Q: The target is a bacterial 1,4-dihydroxy-2-naphthoyl-CoA hydrolase: MEQPTETRSAISMQTDIGKDTFRFWFPWRVRYRDCDKQGVVYFAVYLEYIEHALMEYFRALGIDLRRTIEEGSFDWAAVHAEIDWRSPAVFDDELAIGLRVSRIGRSSFDVEFAVTNAEKNVLHAVGRLVLVCFDVRTRQARPVPDFVRQAVERFEGWAC
The starting design is a 64-residue minibinder: MTEFQRFVLELIREAVRHYERTGDRRAFERAMRFIRRLARRYAPLFKDEEGNYIRPDFSFRFRR

Folding the sequences together gives this model.
């Protein structure tokens, strides 16, 4: 007997995604190049979408990633990921990719995300990442910079 | 093996399964390019300042 994946996952993965779930939504129109021979968005391409949208999230918060990476003041690496591919997207679908930073620790932050099609009311993928801020020179974890913490807190409406 | 290394191995496994099922070489190569880029940015195991692994709670799921 297979244990239901949503029993514990419902706490760690969102399964009821509405427009109020995220404050940040990034639009994407699926291209032919995103699709495999079966005509659906290839599973790995969803990860490319999330990677890009995360950069756009921080840009929307006013963080100049080119500068922070050059200066070594803010960069990250993924240390953990979970993703649940729920249904396939196809060529020319208009996707809405929602993200939020859901937790900030000392050196890490969690991102919750969903790939949706609002017009069709379809959830394509949902998941969570754990990312660690790191110092490029030492290749060690470092504290999340105060300016990042503050920007996220302001955008997401967290108590200080 | 870290949680991230396990995730990368599952990505490779799924790319291979998809290729065996479909013969779609272009999709396979795209997955491998993405995975190589991830590996270049994530080389060593990450530890906090006290030397502890950073270990979030999660489960790894592939669902269709």
């Amino acid at each position: 007997m297979e244990q239901p994946t949503e029993t514990r996952s419902a706490i760690s993965m969102q399964t009821d995604i509405g427009k109020d779930t995220f404050r940040f939504w990034f639009p994407w129109r699926v291209r032919y190049r995103d699709c495999d021979k079966q005509g659906v968005v290839y599973f790995a391409v969803y990860l490319e979408y999330i990677e890009h949208a995360l950069m756009e999230y921080f840009r929307a918060l006013g963080i100049d990633l080119r500068r922070t990476i050059e200066e070594g003041s803010f960069d990250w690496a993924a240390v953990h990921a979970e993703i649940d591919w729920r249904s396939p997207a196809v060529f020319d679908d208009e996707l809405a990719i929602g993200l939020r930073v859901s937790r900030i620790g000392r050196s890490s932050f969690d991102v919750e995300f969903a790939v949706t099609n609002a017009e069709k009311n379809v959830l394509h993928a949902v998941g969570r990442l754990v990312l660690v801020c790191f110092d490029v020179r030492t290749r060690q974890a470092r504290p999340v910079p105060d300016f990042v913490r503050q920007a996220v807190e302001r955008f997401e409406g967290w108590a200080c | 093996m870290t949680e991230f290394q396990r995730f990368v191995l599952e990505l490779i496994r799924e790319a291979v399964r998809h290729y065996e099922r479909t013969g779609d070489r272009r999709a396979f190569e795209r997955a491998m390019r993405f995975i190589r880029r991830l590996a270049r940015r994530y080389a060593p195991l990450f530890k906090d300042e006290e030397g502890n692994y950073i270990r979030p709670d999660f489960s790894f799921r592939f669902r269709r």
How does it sit?

A: Every structure and outcome here comes from computation, not measurement. The binder's first helix runs from target H80 past L47 and F43 to D36. Its second helix offers arginines to target D34, E48, E51 and D75, and a strand rests against target H80.

Q: Tell me what F7Y+A27N does to predicted affinity.

A: It lowers it sharply. In the first helix, binder F7 rests against target L47, A81 and I83; in the second, A27 touches target Y42 and hydrogen-bonds to it through the backbone. The variant has no reliable placement. Added polarity may suit these greasy contacts poorly, but neither change is isolated. The start remains the working design.

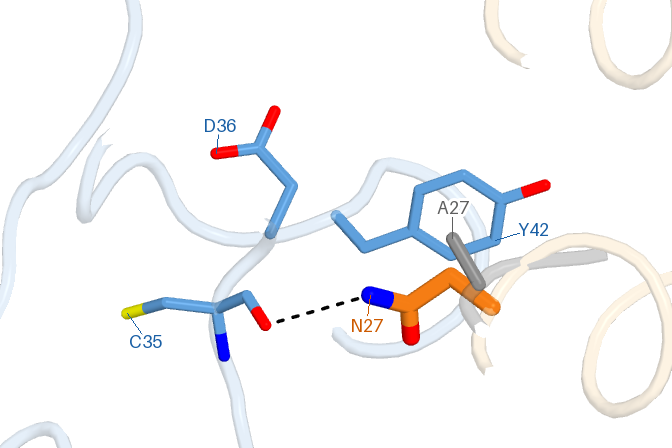
A27N beside target C35, D36 and Y42, with the old side chain gray, the new one orange and target residues blue. In every panel, a dashed line is a polar contact in that particular model; the discussion ignores those that don't recur across predictions.

Q: With A27I+F34K, would you expect a stronger or weaker binder?

A: Much weaker, by prediction, with no dependable fit. Binder F34, in the second helix, covers target L47 and E48. Lysine could complement the glutamate but gives up the ring's broad surface, while isoleucine branches close to the backbone beside target Y42. Either could be costly.

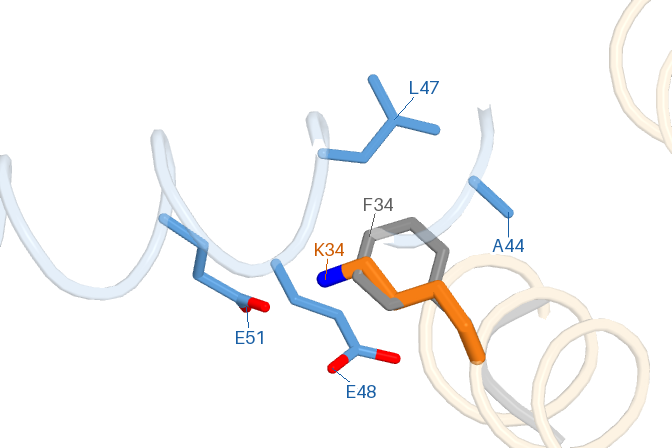
F34K near target A44, L47, E48 and E51.

Q: Is D24K+A31N likely to make the binder stickier?

A: No, it is predicted to be far less sticky. Binder D24, in the loop between helices, hydrogen-bonds to the backbone of target K37 and sits near the like charge of target D36. Lysine might ease that repulsion, yet the variant cannot be placed confidently. Asparagine may crowd the spot where binder A31 meets target Y42.

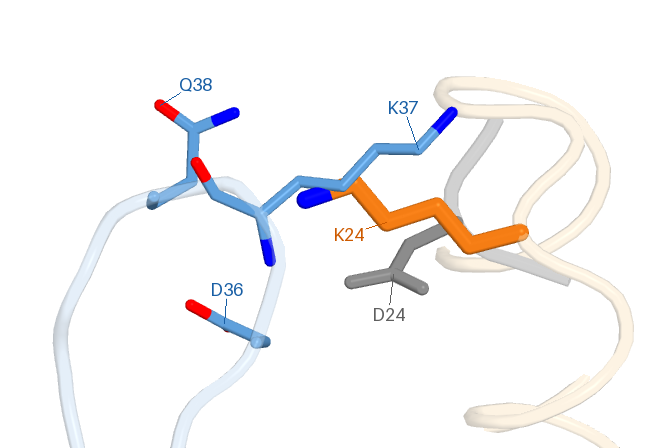
D24K, overlaid on the earlier design's pose, near target D36, K37 and Q38.

Q: Should E3Q+A43S be considered a gain-of-binding variant?

A: No, predicted binding is about the same. Binder E3 leans on target H80, and glutamine hydrogen-bonds to it. Binder loop position 43 makes no lasting contact either way. The binder shifts and its F7 leaves target L47, perhaps offsetting the new bond. Neither change is kept.

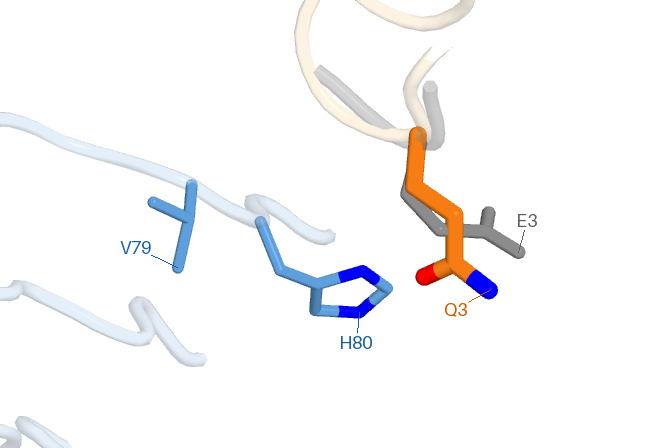
E3Q beside target V79 and H80.

Q: Does F28M+F34Y improve predicted binding?

A: No, it makes it far worse, leaving the placement uncertain. Binder F28 only grazes target Y42. Tyrosine preserves the ring that F34 lays on target L47 and E48, but its hydroxyl may be hard to accommodate. Methionine could also disturb the binder's own packing.

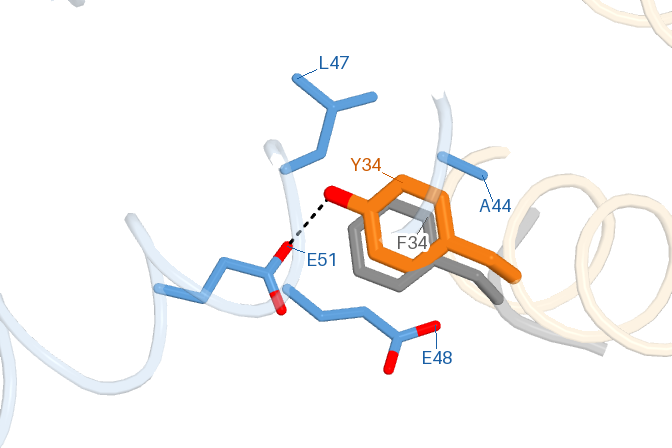
F34Y near target A44, L47, E48 and E51.

Q: Tell me what D24E+F62L does to modelled affinity.

A: It drops steeply, and no trustworthy arrangement emerges. Glutamate keeps the charge of binder D24, but its extra length may spoil the bond to the backbone of target K37. Binder F62, on the strand, has no consistent partner here, so contacts cannot explain any part it plays.

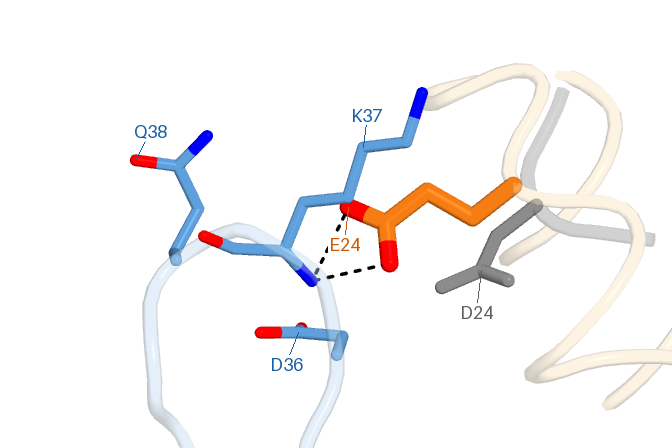
D24E beside target D36, K37 and Q38.

Q: Would you call H18N+Y42D a stronger or weaker binder?

A: Far weaker in the prediction, with no settled position. Binder H18 hydrogen-bonds to target D36 and touches target Y42, while the binder's own Y42 lies against target V79. Both rings give way to smaller polar groups, plausibly loosening the hold of both helices.

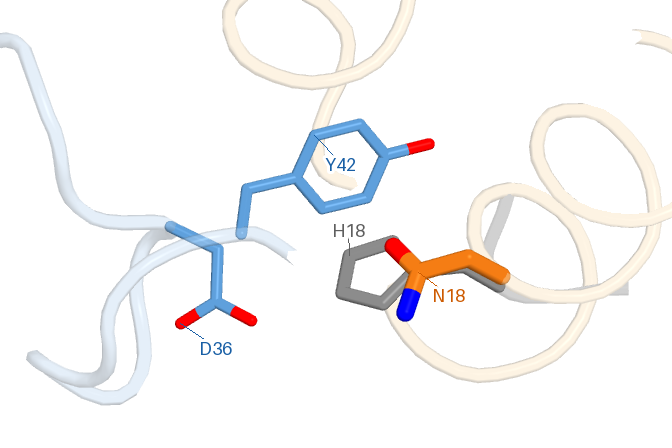
H18N beside target D36 and Y42.

Q: Is E3R+A27M likely to make the binder stickier?

A: Yes, it is predicted to be stickier, and it becomes the working design. Binder R3 still touches target H80. As the binder shifts, M27 loses alanine's backbone bond to target Y42 but stays against that ring and also reaches target D36. A flexible, unbranched chain may fit here better than asparagine or isoleucine, although arginine may share the credit.

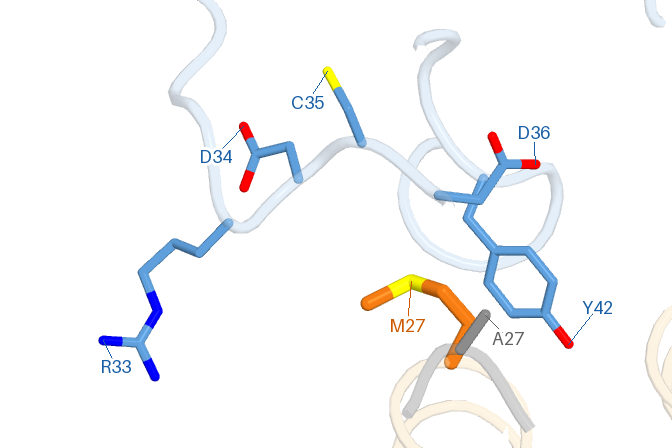
A27M near target R33, D34, C35, D36 and Y42.

Q: Should E14L+R26G count as a gain of binding?

A: No, it loses predicted binding against the new working design. Binder L14 keeps glutamate's contact with target F43 and adds target W85, and a shift brings binder P44 against target R139. But glycine removes the hydrogen bonds from binder R26 to the backbone of target R33 and C35, which may outweigh those additions.

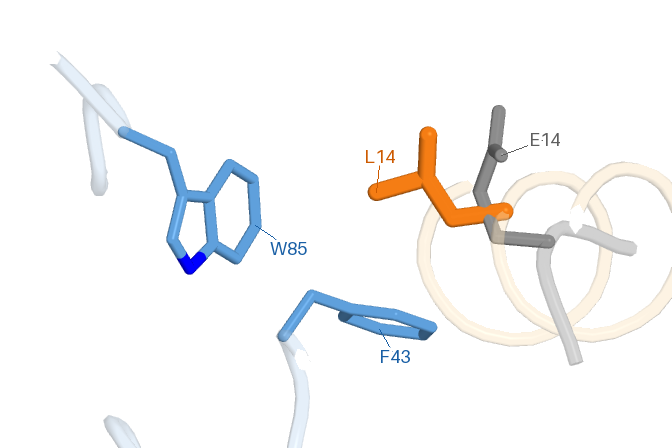
E14L beside target F43 and W85.

Q: Does R3K+R36A improve binding?

A: No, the prediction is roughly neutral. Lysine meets target H80 as arginine does, and binder position 36 has no regular target partner before or after. The binder moves, bringing its Y42 onto target A78 and V79 and its P44 onto target R139, without net benefit. The working design stays.

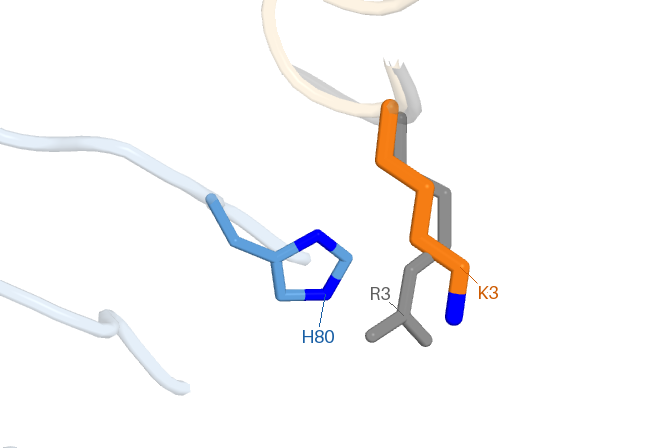
R3K beside target H80.

Q: Tell me what F4A+H18A does to computed affinity.

A: It lowers it greatly. Binder F4 spans target A78 through A81, whereas alanine merely brushes V79. Binder A18 touches target Y42 and F43 but loses histidine's bond to target D36. In the shifted complex, binder R3 and F7 gain contacts on the target strand, and binder T22 leaves target Q38. Trimming both ends of the first helix probably costs more than this rearrangement recovers.

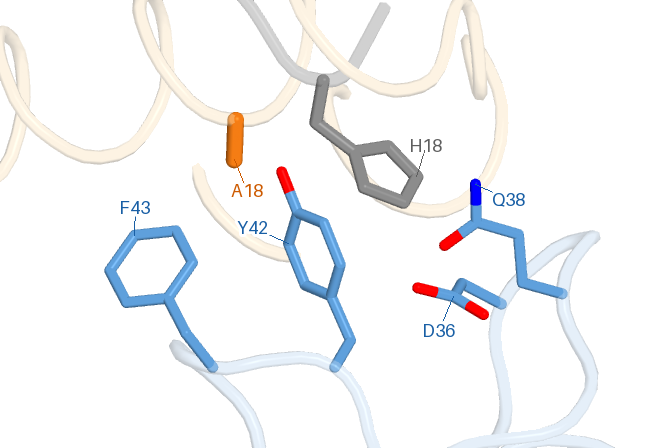
H18A near target D36, Q38, Y42 and F43.

Q: If R3I+P44Y is made, is the binder stronger or weaker?

A: Weaker, as modelled. Tyrosine at binder loop position 44 reaches target F134 and R139, where proline has no lasting contact. However, binder I3 gives up target H80 and only skims V79, and binder L11 loses target L47. The loop's gain may come at the first helix's expense.

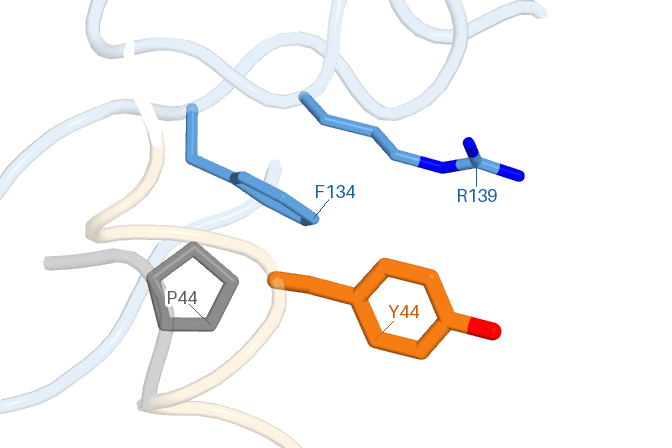
P44Y beside target F134 and R139.

Q: Is R26K+M27G likely to be stickier?

A: No, it is expected to be much less sticky, and its placement is unreliable. Lysine has fewer hydrogen-bond donors than binder R26 offers the backbone of target R33 and C35. Glycine removes the side chain lying on target D36 and Y42 and may also loosen the second helix.

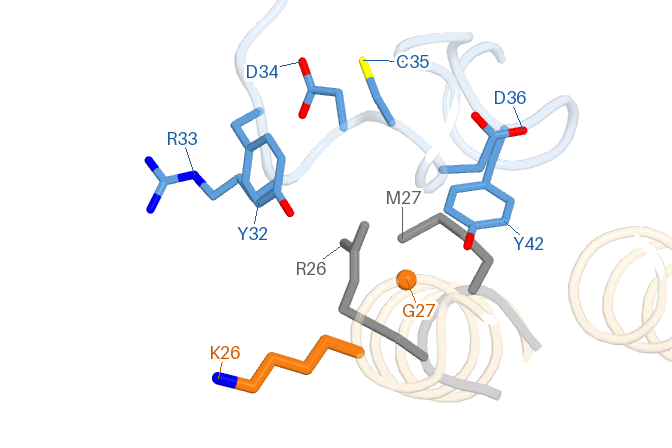
M27G and R26K near target R33, C35, D36 and Y42.

Q: Should E14N+F34E be considered a gain-of-binding variant?

A: No, it loses computed binding. Binder position 14 still touches target F43. Binder E34 retains contact with target L47 but replaces the ring with a negative charge near target E48 and E51. Repulsion is plausible, though the lysine and tyrosine trials suggest that this position needs more than a suitable charge.

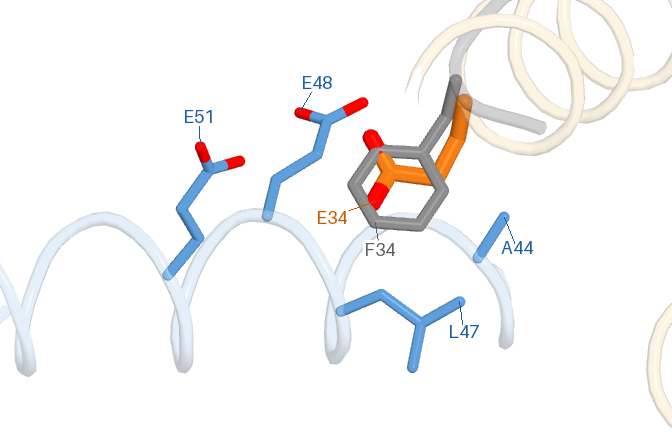
F34E near target A44, L47, E48 and E51.

Q: Does A31G+R55D improve predicted binding?

A: Yes, and it becomes the working design. Binder G31 only brushes target Y42, which alanine presses against, and binder M27 gains a backbone hydrogen bond to that tyrosine. Less bulk may let the helix settle, consistent with the A31N trial. Binder loop position 55 has no persistent contact in either form, so any contribution from it is unexplained.

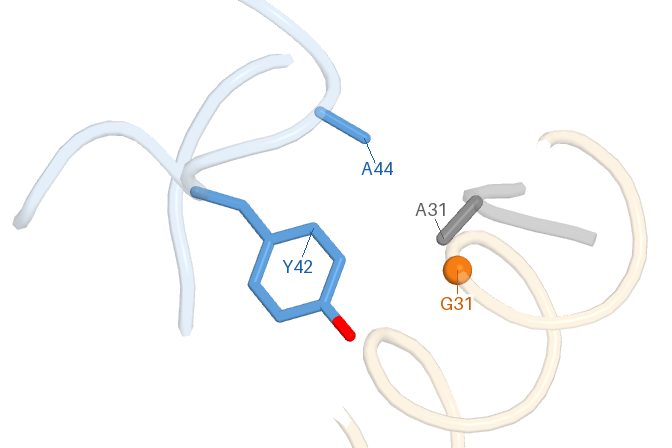
A31G beside target Y42 and A44.

Q: Tell me what V8L+F60I does to predicted affinity.

A: It raises it, and both changes join the working design. On the strand, binder I60 meets target L47 and I83 just as phenylalanine does, while binder position 8 has no regular target contact either way. Binder I54 newly reaches target F134. Subtle repacking is possible, but the contacts do not say which change helps.

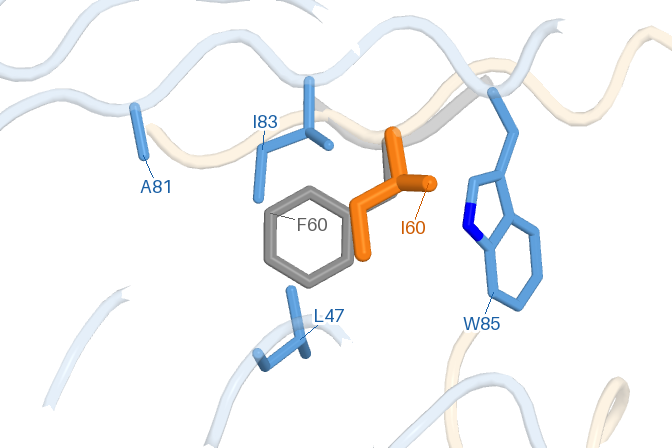
F60I near target L47, A81, I83 and W85.

Q: Which design is best overall?

A: The one carrying E3R+V8L+A27M+A31G+R55D+F60I, which has a confidently modelled interface and is predicted to bind far better than the start: MTRFQRFLLELIREAVRHYERTGDRRMFERGMRFIRRLARRYAPLFKDEEGNYIDPDFSIRFRR

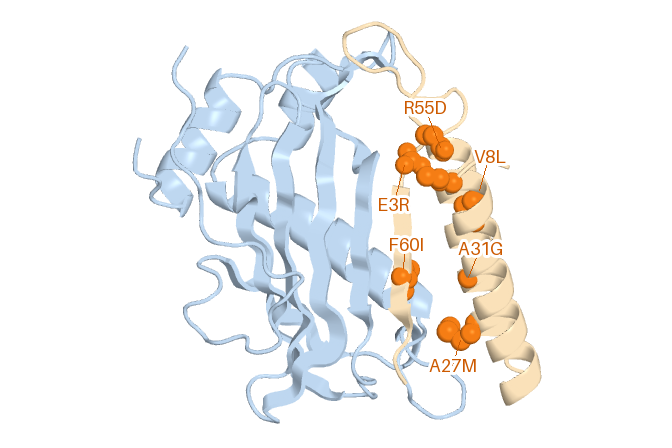
The final complex, with the target pale blue, the binder pale orange and side chains that differ from the start as orange spheres.

Q: What does this target want from a binder?

A: Around target C35, D36, K37 and Y42, the predictions favor hydrogen bonds from binder H18, D24 and R26, a flexible nonpolar chain at 27 and minimal bulk at 31. They favor phenylalanine at binder 34 over target L47, flanked by binder R30 and R37 forming salt bridges with target E48 and E51.

In the final model, binder residues 57 to 63 pair backbone to backbone with the target strand from V79 to W85, with nonpolar binder F58, I60 and F62 packed alongside. Binder F46 and I54 cover target F134, and binder E49 pairs with target R106. The early part of the first helix is no longer among the main contacts.

The predictions disfavor variants with polar or charged replacements for binder F34, substitutions at H18, D24 or R26, or asparagine, isoleucine or glycine at 27. Because the changes come in pairs, each single-position preference remains an inference.